Client: An isoleucine on a strand, beside a leucine-rich helix, marks the site on my target, the archaeal acetolactate synthase small subunit.

The target sequence is: MNKMSGNTVAFILSLTVEDKPGVMERISRIFARRSINIDSITVGRISPGVSRIILSFKTEPDEARFVSSLLRKMFLVKSVDRLDPDNSVTRELAIVKFKTPDREAKLQVLKVLDEMGARILYTELSYIIAELTGSPSRIDEVLSKLSSYAFEFARSGIAAINL

My starting minibinder is: SMRGLVEEVREEARRRNGTVDDPLVYNGIALVLPAVDVDGLSEAQRRRVVEVLGEIPIEEYDKLSSASAVYRLAKRVFAAIDAD

Here is the predicted structure of the unmutated complex.
């Protein structure tokens, strides 16, 4: 019996895959056919010819189990593990450009970035570029506090590993 | 010029700290001076900026990319520009 609405939960999957062309297309197709939007996807090489993919998405638990089983059956996928939010570490990196047309704006932006433990990558007369690292919610908090100054940013997506 | 100002700051830091020029000493100065309209500084303002930036301990240069270090240093530089 299919239970749909009202039971959507966040999932983070860690996949170990062979680093070959087409693996991302196949993964994306599984999610598209199930009408599940991928919130975050990151890929990083962990050894020669092998990559780790971290997928973040929201769906119903039965649907997540089904998608995980489909992913495990893929020839290029060596493993699929669901990360336990209570027993894992999650980080994201963001590069943010802040408009700072005068010294007051610069100091105000720098003060908040100081409180967040950011690093400054570039300064110019009219802008500052900073690197933020932390949980996705922490990065959201910084961007919210500096929303009137932030005019361009790129977020890496989630990196995560079990404890 | 910006390059000339950077060299003055490096010379002042060497004089105060007595150390060999290190690429990492440079890193922090590069993150504050571009926020300053260097061509708009009077000779007196330029001298005060050089003095402030020359006071930075070498270990602070190595750490200047942190927003905390950049914030503290920017406040000092802007105050030095406005000093009378």
């Amino acid at each position: 019996m299919n239970k749909m609405s009202g039971n959507t939960v966040a999932f983070i999957l860690s996949l170990t895959v062979e680093d070959k062309p087409g693996v991302m297309e196949r993964i994306s197709r599984i999610f598209a056919r199930r009408s599940i939007n991928i919130d975050s996807i990151t890929v990083g090489r962990i050894s020669p010819g092998v990559s780790r993919i971290i997928l973040s998405f929201k769906t119903e638990p039965d649907e997540a189990r089904f998608v995980s089983s489909l992913l495990r059956k893929m020839f290029l996928v060596k493993s699929v593990d669901r990360l336990d939010p209570d027993n894992s570490v999650t980080r994201e990196l963001a590069i943010v450009k802040f408009k700072t047309p005068d010294r007051e704006a610069k100091l105000q932006v720098l003060k908040v970035l100081d409180e967040m433990g950011a690093r400054i990558l570039y300064t110019e007369l009219s802008y500052i570029i900073a690197e933020l690292t932390g949980s996705p919610s922490r990065i959201d908090e910084v961007l919210s506090k500096l929303s009137s100054y932030a005019f361009e940013f790129a977020r890496s997506g989630i990196a995560a590993i079990n404890l | 010029s910006m390059r000339g100002l950077v060299e003055e700051v490096r010379e002042e830091a060497r004089r105060r700290n007595g150390t060999v020029d290190d690429p990492l000493v440079y890193n922090g100065i590069a993150l504050v001076l571009p926020a300053v309209d260097v061509d708009g500084l009077s000779e007196a303002q330029r001298r005060r900026v050089v003095e402030v930036l020359g006071e930075i301990p070498i270990e602070e240069y190595d750490k200047l990319s942190s927003a905390s270090a950049v914030y503290r240093l920017a406040k000092r530089v802007f105050a030095a520009i406005d000093a009378d």

Consultant: That isoleucine is I120. All target residues discussed here are numbered above 100, and lower numbers belong to the binder. The structures and binding outcomes are computational estimates, and none has been measured.

Client: Is Y71D a gain-of-affinity substitution?

Consultant: No, it reduces predicted affinity. Y71, on binder helix 5, lies against target L107, L110 and K111. With aspartate, no reliable binding arrangement emerges, probably because a short, charged group cannot cover those leucines.

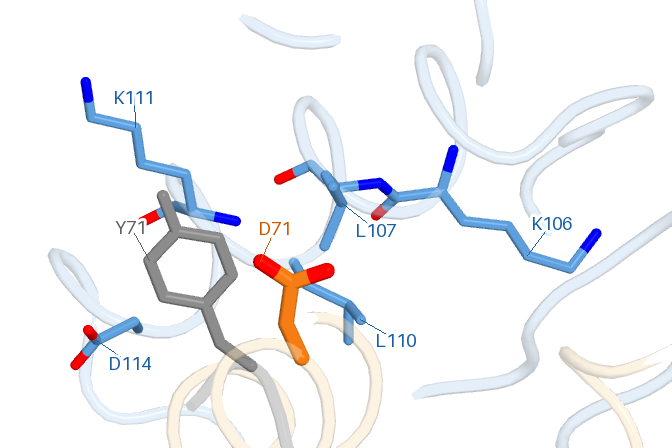
Y71D overlaid on the earlier pose near target L107, L110 and K111, with the old side chain gray, the new one orange and target residues blue. These views use one predicted model apiece and draw its polar contacts as dashes; a bond that most other predictions lack is treated as absent in the text.

Client: Rate A67Y: helps, hurts, or neutral?

Consultant: It hurts in the prediction. A67, also on helix 5, nestles among target L113, D114, A118 and I120, with a backbone hydrogen bond to A118. The tyrosine variant has no dependable placement, suggesting the ring is too bulky.

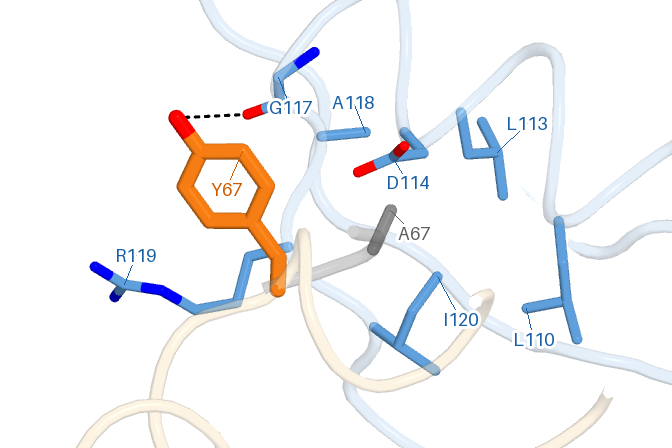
A67Y with target L113, D114, A118 and I120.

Client: Tell me whether F78L improves affinity.

Consultant: No, computed affinity drops. F78, farther along helix 5, rests against target R103 and L107, and has a hydrogen bond to R103 involving the backbone. Leucine leaves the docking uncertain, so hydrophobicity alone may not replace a flat ring.

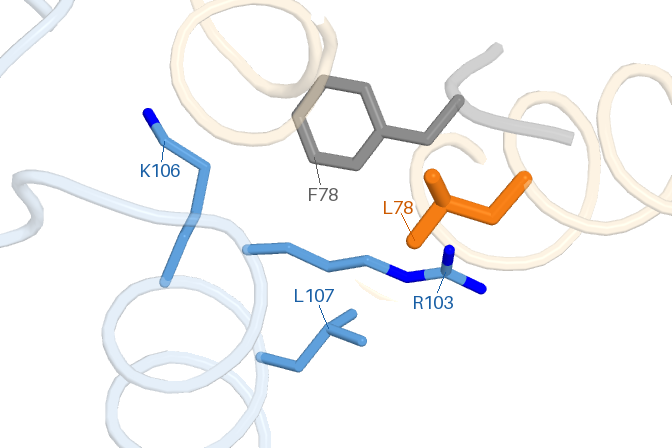
F78L with target R103, K106 and L107.

Client: Does A67E gain affinity?

Consultant: No, predicted affinity falls, and the binder's placement is again unreliable. Glutamate likely crowds alanine's niche while bringing negative charge near target D114.

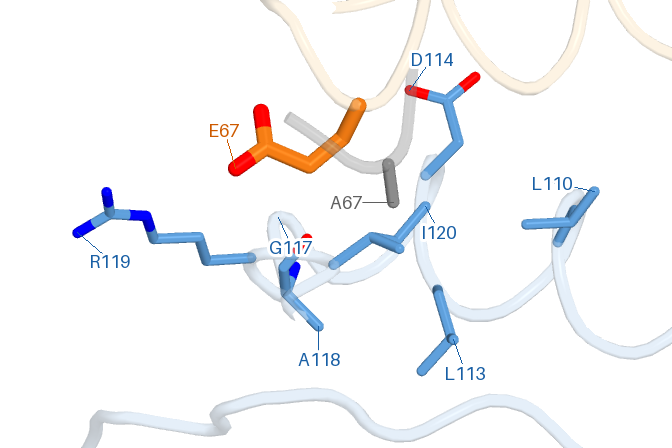
A67E with target L113, D114, A118 and I120.

Client: How do you rate L31R?

Consultant: It is predicted to help, and becomes the current lead. On binder helix 2, arginine gives up leucine's packing against target I120 and keeps the backbone hydrogen bond to T123. Those contacts do not explain the gain.

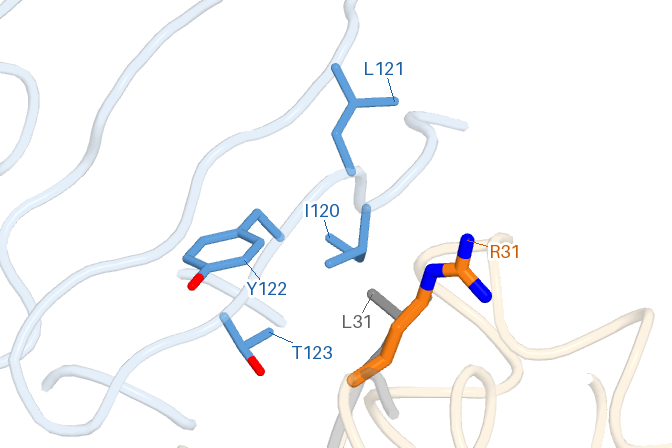
L31R with target I120, L121 and T123.

Client: Does adding A35L improve affinity?

Consultant: Yes, modelled affinity improves greatly, making L31R/A35L the current lead. Alanine, on helix 2, touches only target K106, whereas leucine also reaches T123 and I128, apparently filling space between the target's helix and strands. Binder R31 now also packs against I120 and L121 and hydrogen-bonds to the I120 backbone.

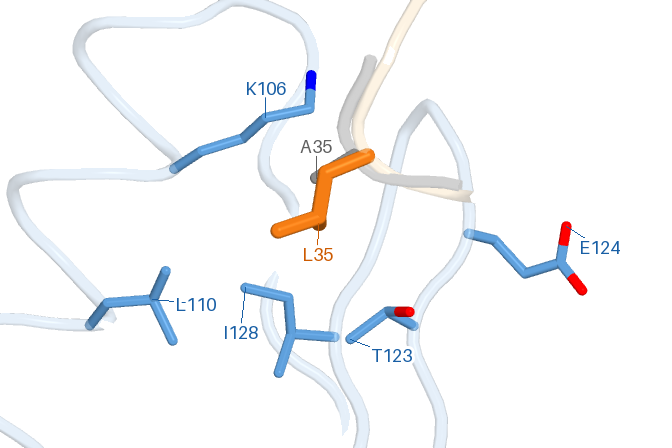
A35L with target K106, T123 and I128.

Client: Is R31E a gain-of-affinity substitution?

Consultant: No, it reduces expected affinity. In the current lead, R31 lies along target I120 and L121 and hydrogen-bonds to their backbone. Glutamate retains only the backbone bond to T123, although binder F78 picks up K106. Unlike arginine, a carboxylate cannot donate hydrogen bonds to backbone carbonyls, which may explain the loss.

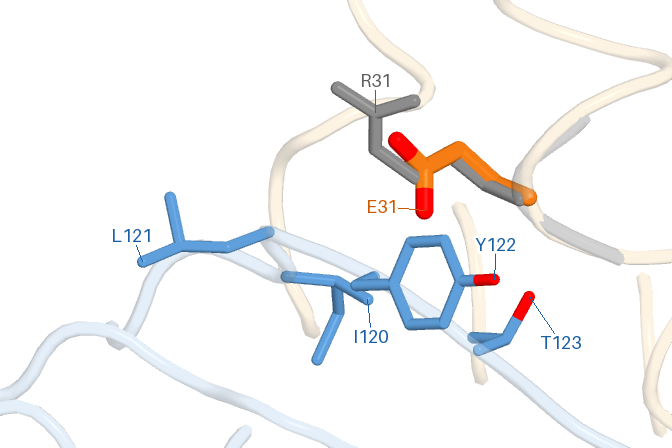
R31E with target I120, L121 and T123.

Client: Does L35M help or hurt?

Consultant: It hurts predicted binding. Methionine keeps leucine's contacts with target K106, T123 and I128 and even adds L110. The contacts give no clear reason, though branched leucine may fit more snugly than a flexible chain.

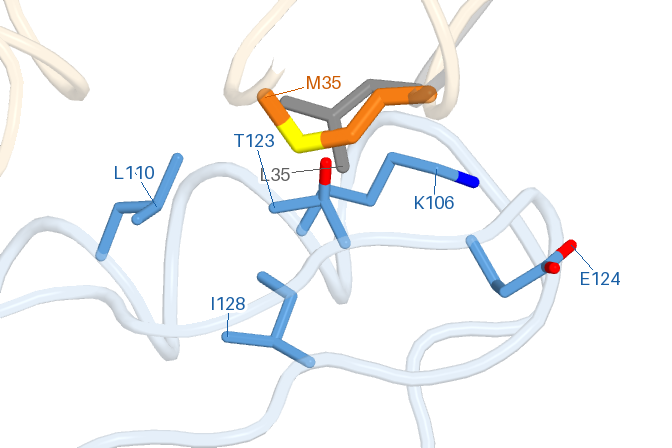
L35M with target K106, L110, T123 and I128.

Client: Tell me whether A74E improves affinity.

Consultant: No, computed affinity drops. A74, on helix 5, only grazes target L107 and L110. Glutamate presses against L110, probably an unfavorably greasy setting for a charge. Meanwhile, binder R31 loses its packing with I120 and L121, and P34 its packing with T123.

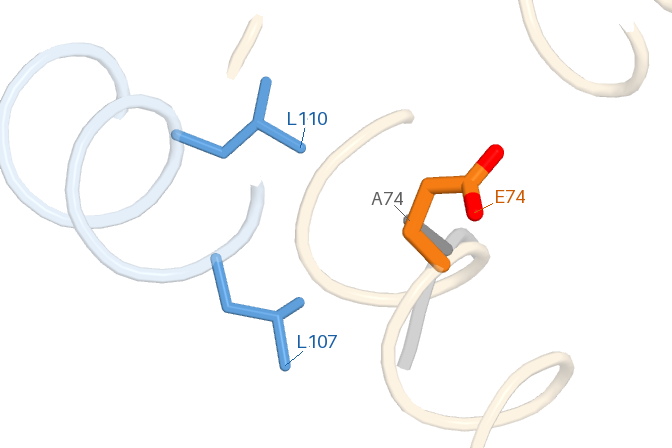
A74E with target L107 and L110.

Client: Is there an affinity gain from A67K?

Consultant: No, predicted affinity declines. Lysine exchanges all of alanine's contacts for a hydrogen bond to the target G117 backbone. Binder F78 gains K106, but the backbone bonds from S65 to I120 and A30 to T123 disappear. Since both charges fare worse here, size is the likelier problem.

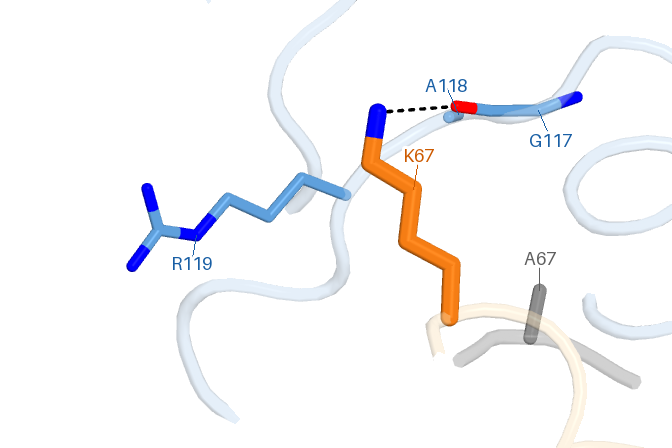
A67K, with the old binder overlaid on the new pose, near target G117, A118 and R119.

Client: Rate F78Y.

Consultant: Neutral in the prediction, so the current lead stands. Tyrosine lies against target R103 and L107 just as phenylalanine does, though binder R31 loses its packing with L121 and A67 with D114. Set beside F78L, this suggests that the aromatic ring is what counts.

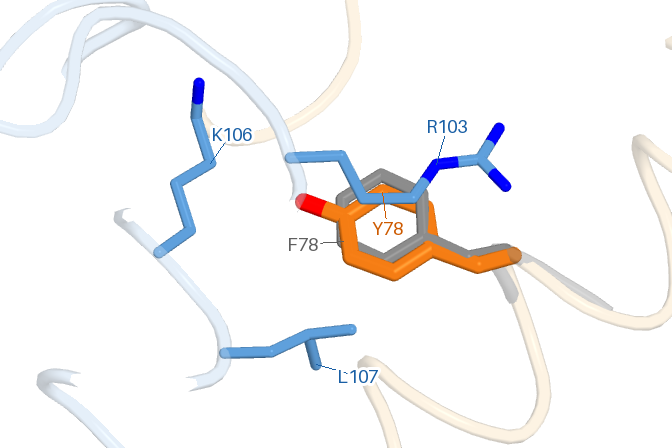
F78Y with target R103, K106 and L107.

Client: Does R31P improve affinity?

Consultant: No, modelled affinity drops. The backbone bond to target T123 survives, but arginine's packing and hydrogen bonds with I120 and L121 vanish. Proline lacks the reach and the donor groups, and may also strain helix 2.

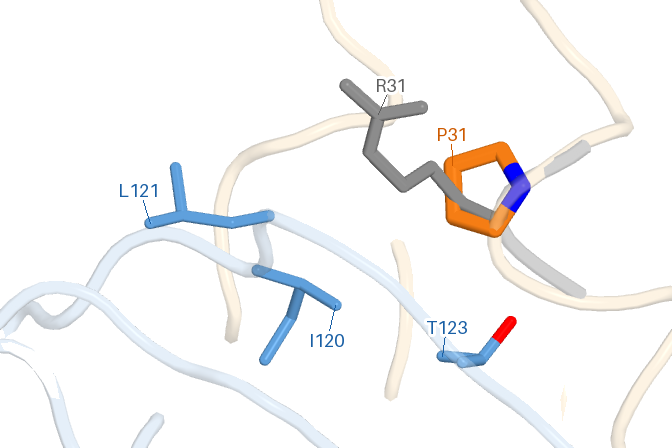
R31P with target I120, L121 and T123.

Client: Is P34K a gain-of-affinity substitution?

Consultant: No, predicted affinity is about unchanged, and proline stays. Both residues, on helix 2, touch target T123 and form a backbone-to-backbone bond with L125, which may explain the tolerance. Nearby, binder R31 trades packing with L121 for T123, and A30 loses its bond to T123.

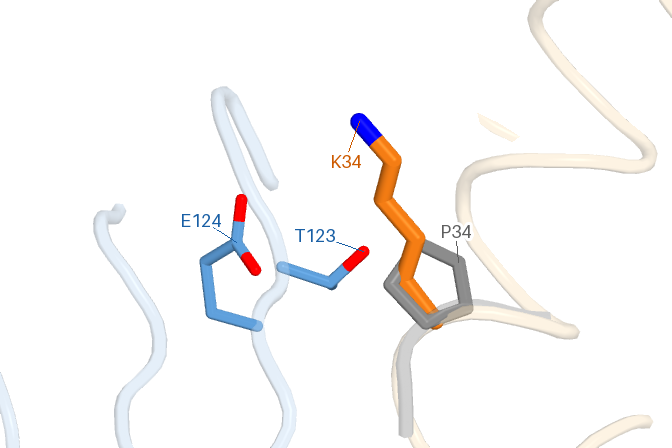
P34K with target T123 and E124.

Client: Y71Q: helps, hurts, or neutral?

Consultant: It hurts computed binding. Tyrosine spans target L107, L110, K111 and D114 in the current lead, while glutamine reaches only L110 and K111. As with aspartate, a smaller polar group seems a poor cover for this helix face.

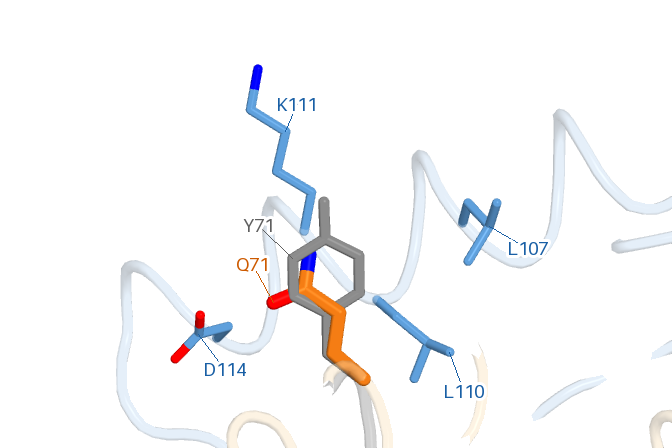
Y71Q with target L107, L110, K111 and D114.

Client: Tell me whether D82N improves affinity.

Consultant: No, expected affinity drops. D82, on helix 5, forms a salt bridge with target R103, which asparagine reduces to a hydrogen bond. Binder F78 gains K106 and A67 loses D114, but the missing charge is the simplest explanation.

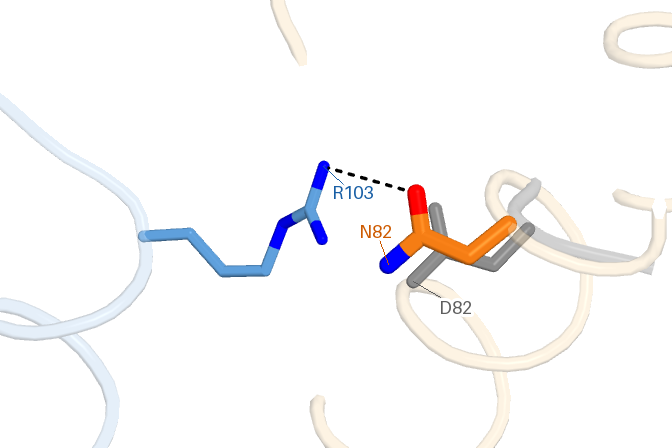
D82N with target R103.

Client: Does I56L gain affinity?

Consultant: Yes, predicted affinity improves, and L31R/A35L/I56L becomes the current lead. Neither residue makes lasting contact with the target from this binder loop, and R31 loses its packing with L121, as does A67 with D114. The contacts leave the gain unexplained; an effect on the binder's own fold is possible.

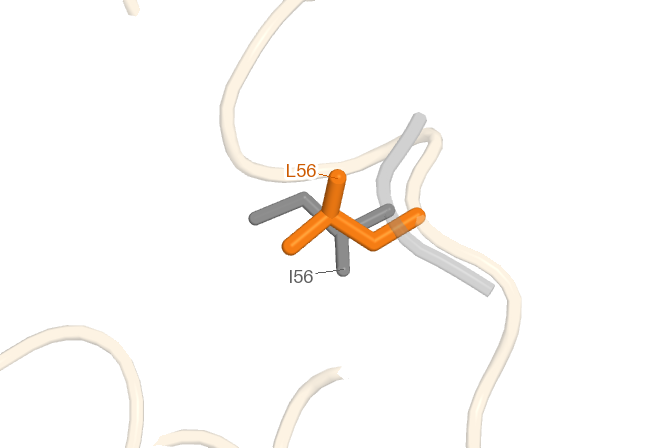
I56L, with no target residue close enough to be drawn.

Client: Rate L35A.

Consultant: It hurts predicted binding badly. Alanine keeps target K106 but cannot reach T123 or I128, and binder A30 loses its backbone bond to T123. This mirrors A35L and supports the idea that leucine fills an important gap.

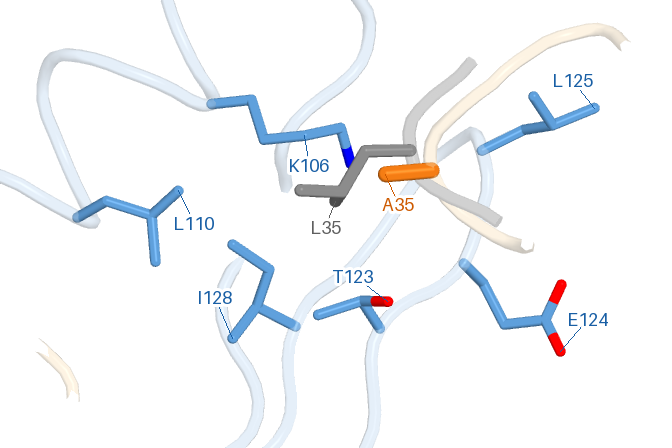
L35A with target K106, T123 and I128.

Client: Does A67M improve affinity?

Consultant: No, modelled affinity drops sharply. Methionine keeps target L113 and I120 and adds L110 and D114, but loses alanine's packing and backbone bond with A118. Binder S68 gains a bond to D114 and F78 touches K106, yet S65 loses its bond to I120, V70 parts from L110, and Y71 from D114. Even a hydrophobic side chain appears to wedge the partners apart when it outgrows this niche.

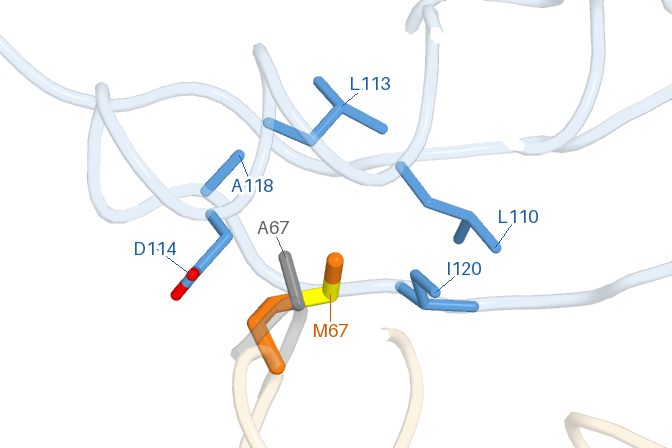
A67M with target L110, L113, D114, A118 and I120.

Client: Which design is best overall?

Consultant: L31R/A35L/I56L, which has a confidently modelled interface and is predicted to bind far better than the start.

Its sequence is: SMRGLVEEVREEARRRNGTVDDPLVYNGIARVLPLVDVDGLSEAQRRRVVEVLGELPIEEYDKLSSASAVYRLAKRVFAAIDAD

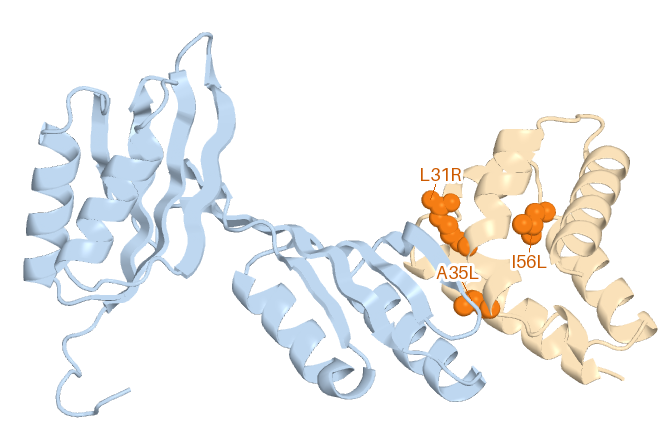
The final complex, with the target pale blue, the binder pale orange and the side chains that differ from the start as orange spheres.

Client: What does this target want from a binder?

Consultant: Along the target's strands, the predictions favor leucine at binder position 35, against K106, T123 and I128, and arginine at 31, bonding to the I120 backbone. Position 34 accepts proline or lysine. Alanine at 67 seems to let the binder sit close enough for backbone bonds from 67 to A118 and from 65 to I120.

Along the target's helix, they favor tyrosine at 71 over L107 and L110, an aromatic ring at 78, and aspartate at 82 to pair with R103. Away from the interface, they prefer leucine at 56.

They argue against enlarging position 67, placing an acid at 74 or a small polar residue at 71, removing the ring at 78 or the charge at 82, putting glutamate or proline at 31, and swapping the leucine at 35 for alanine or methionine.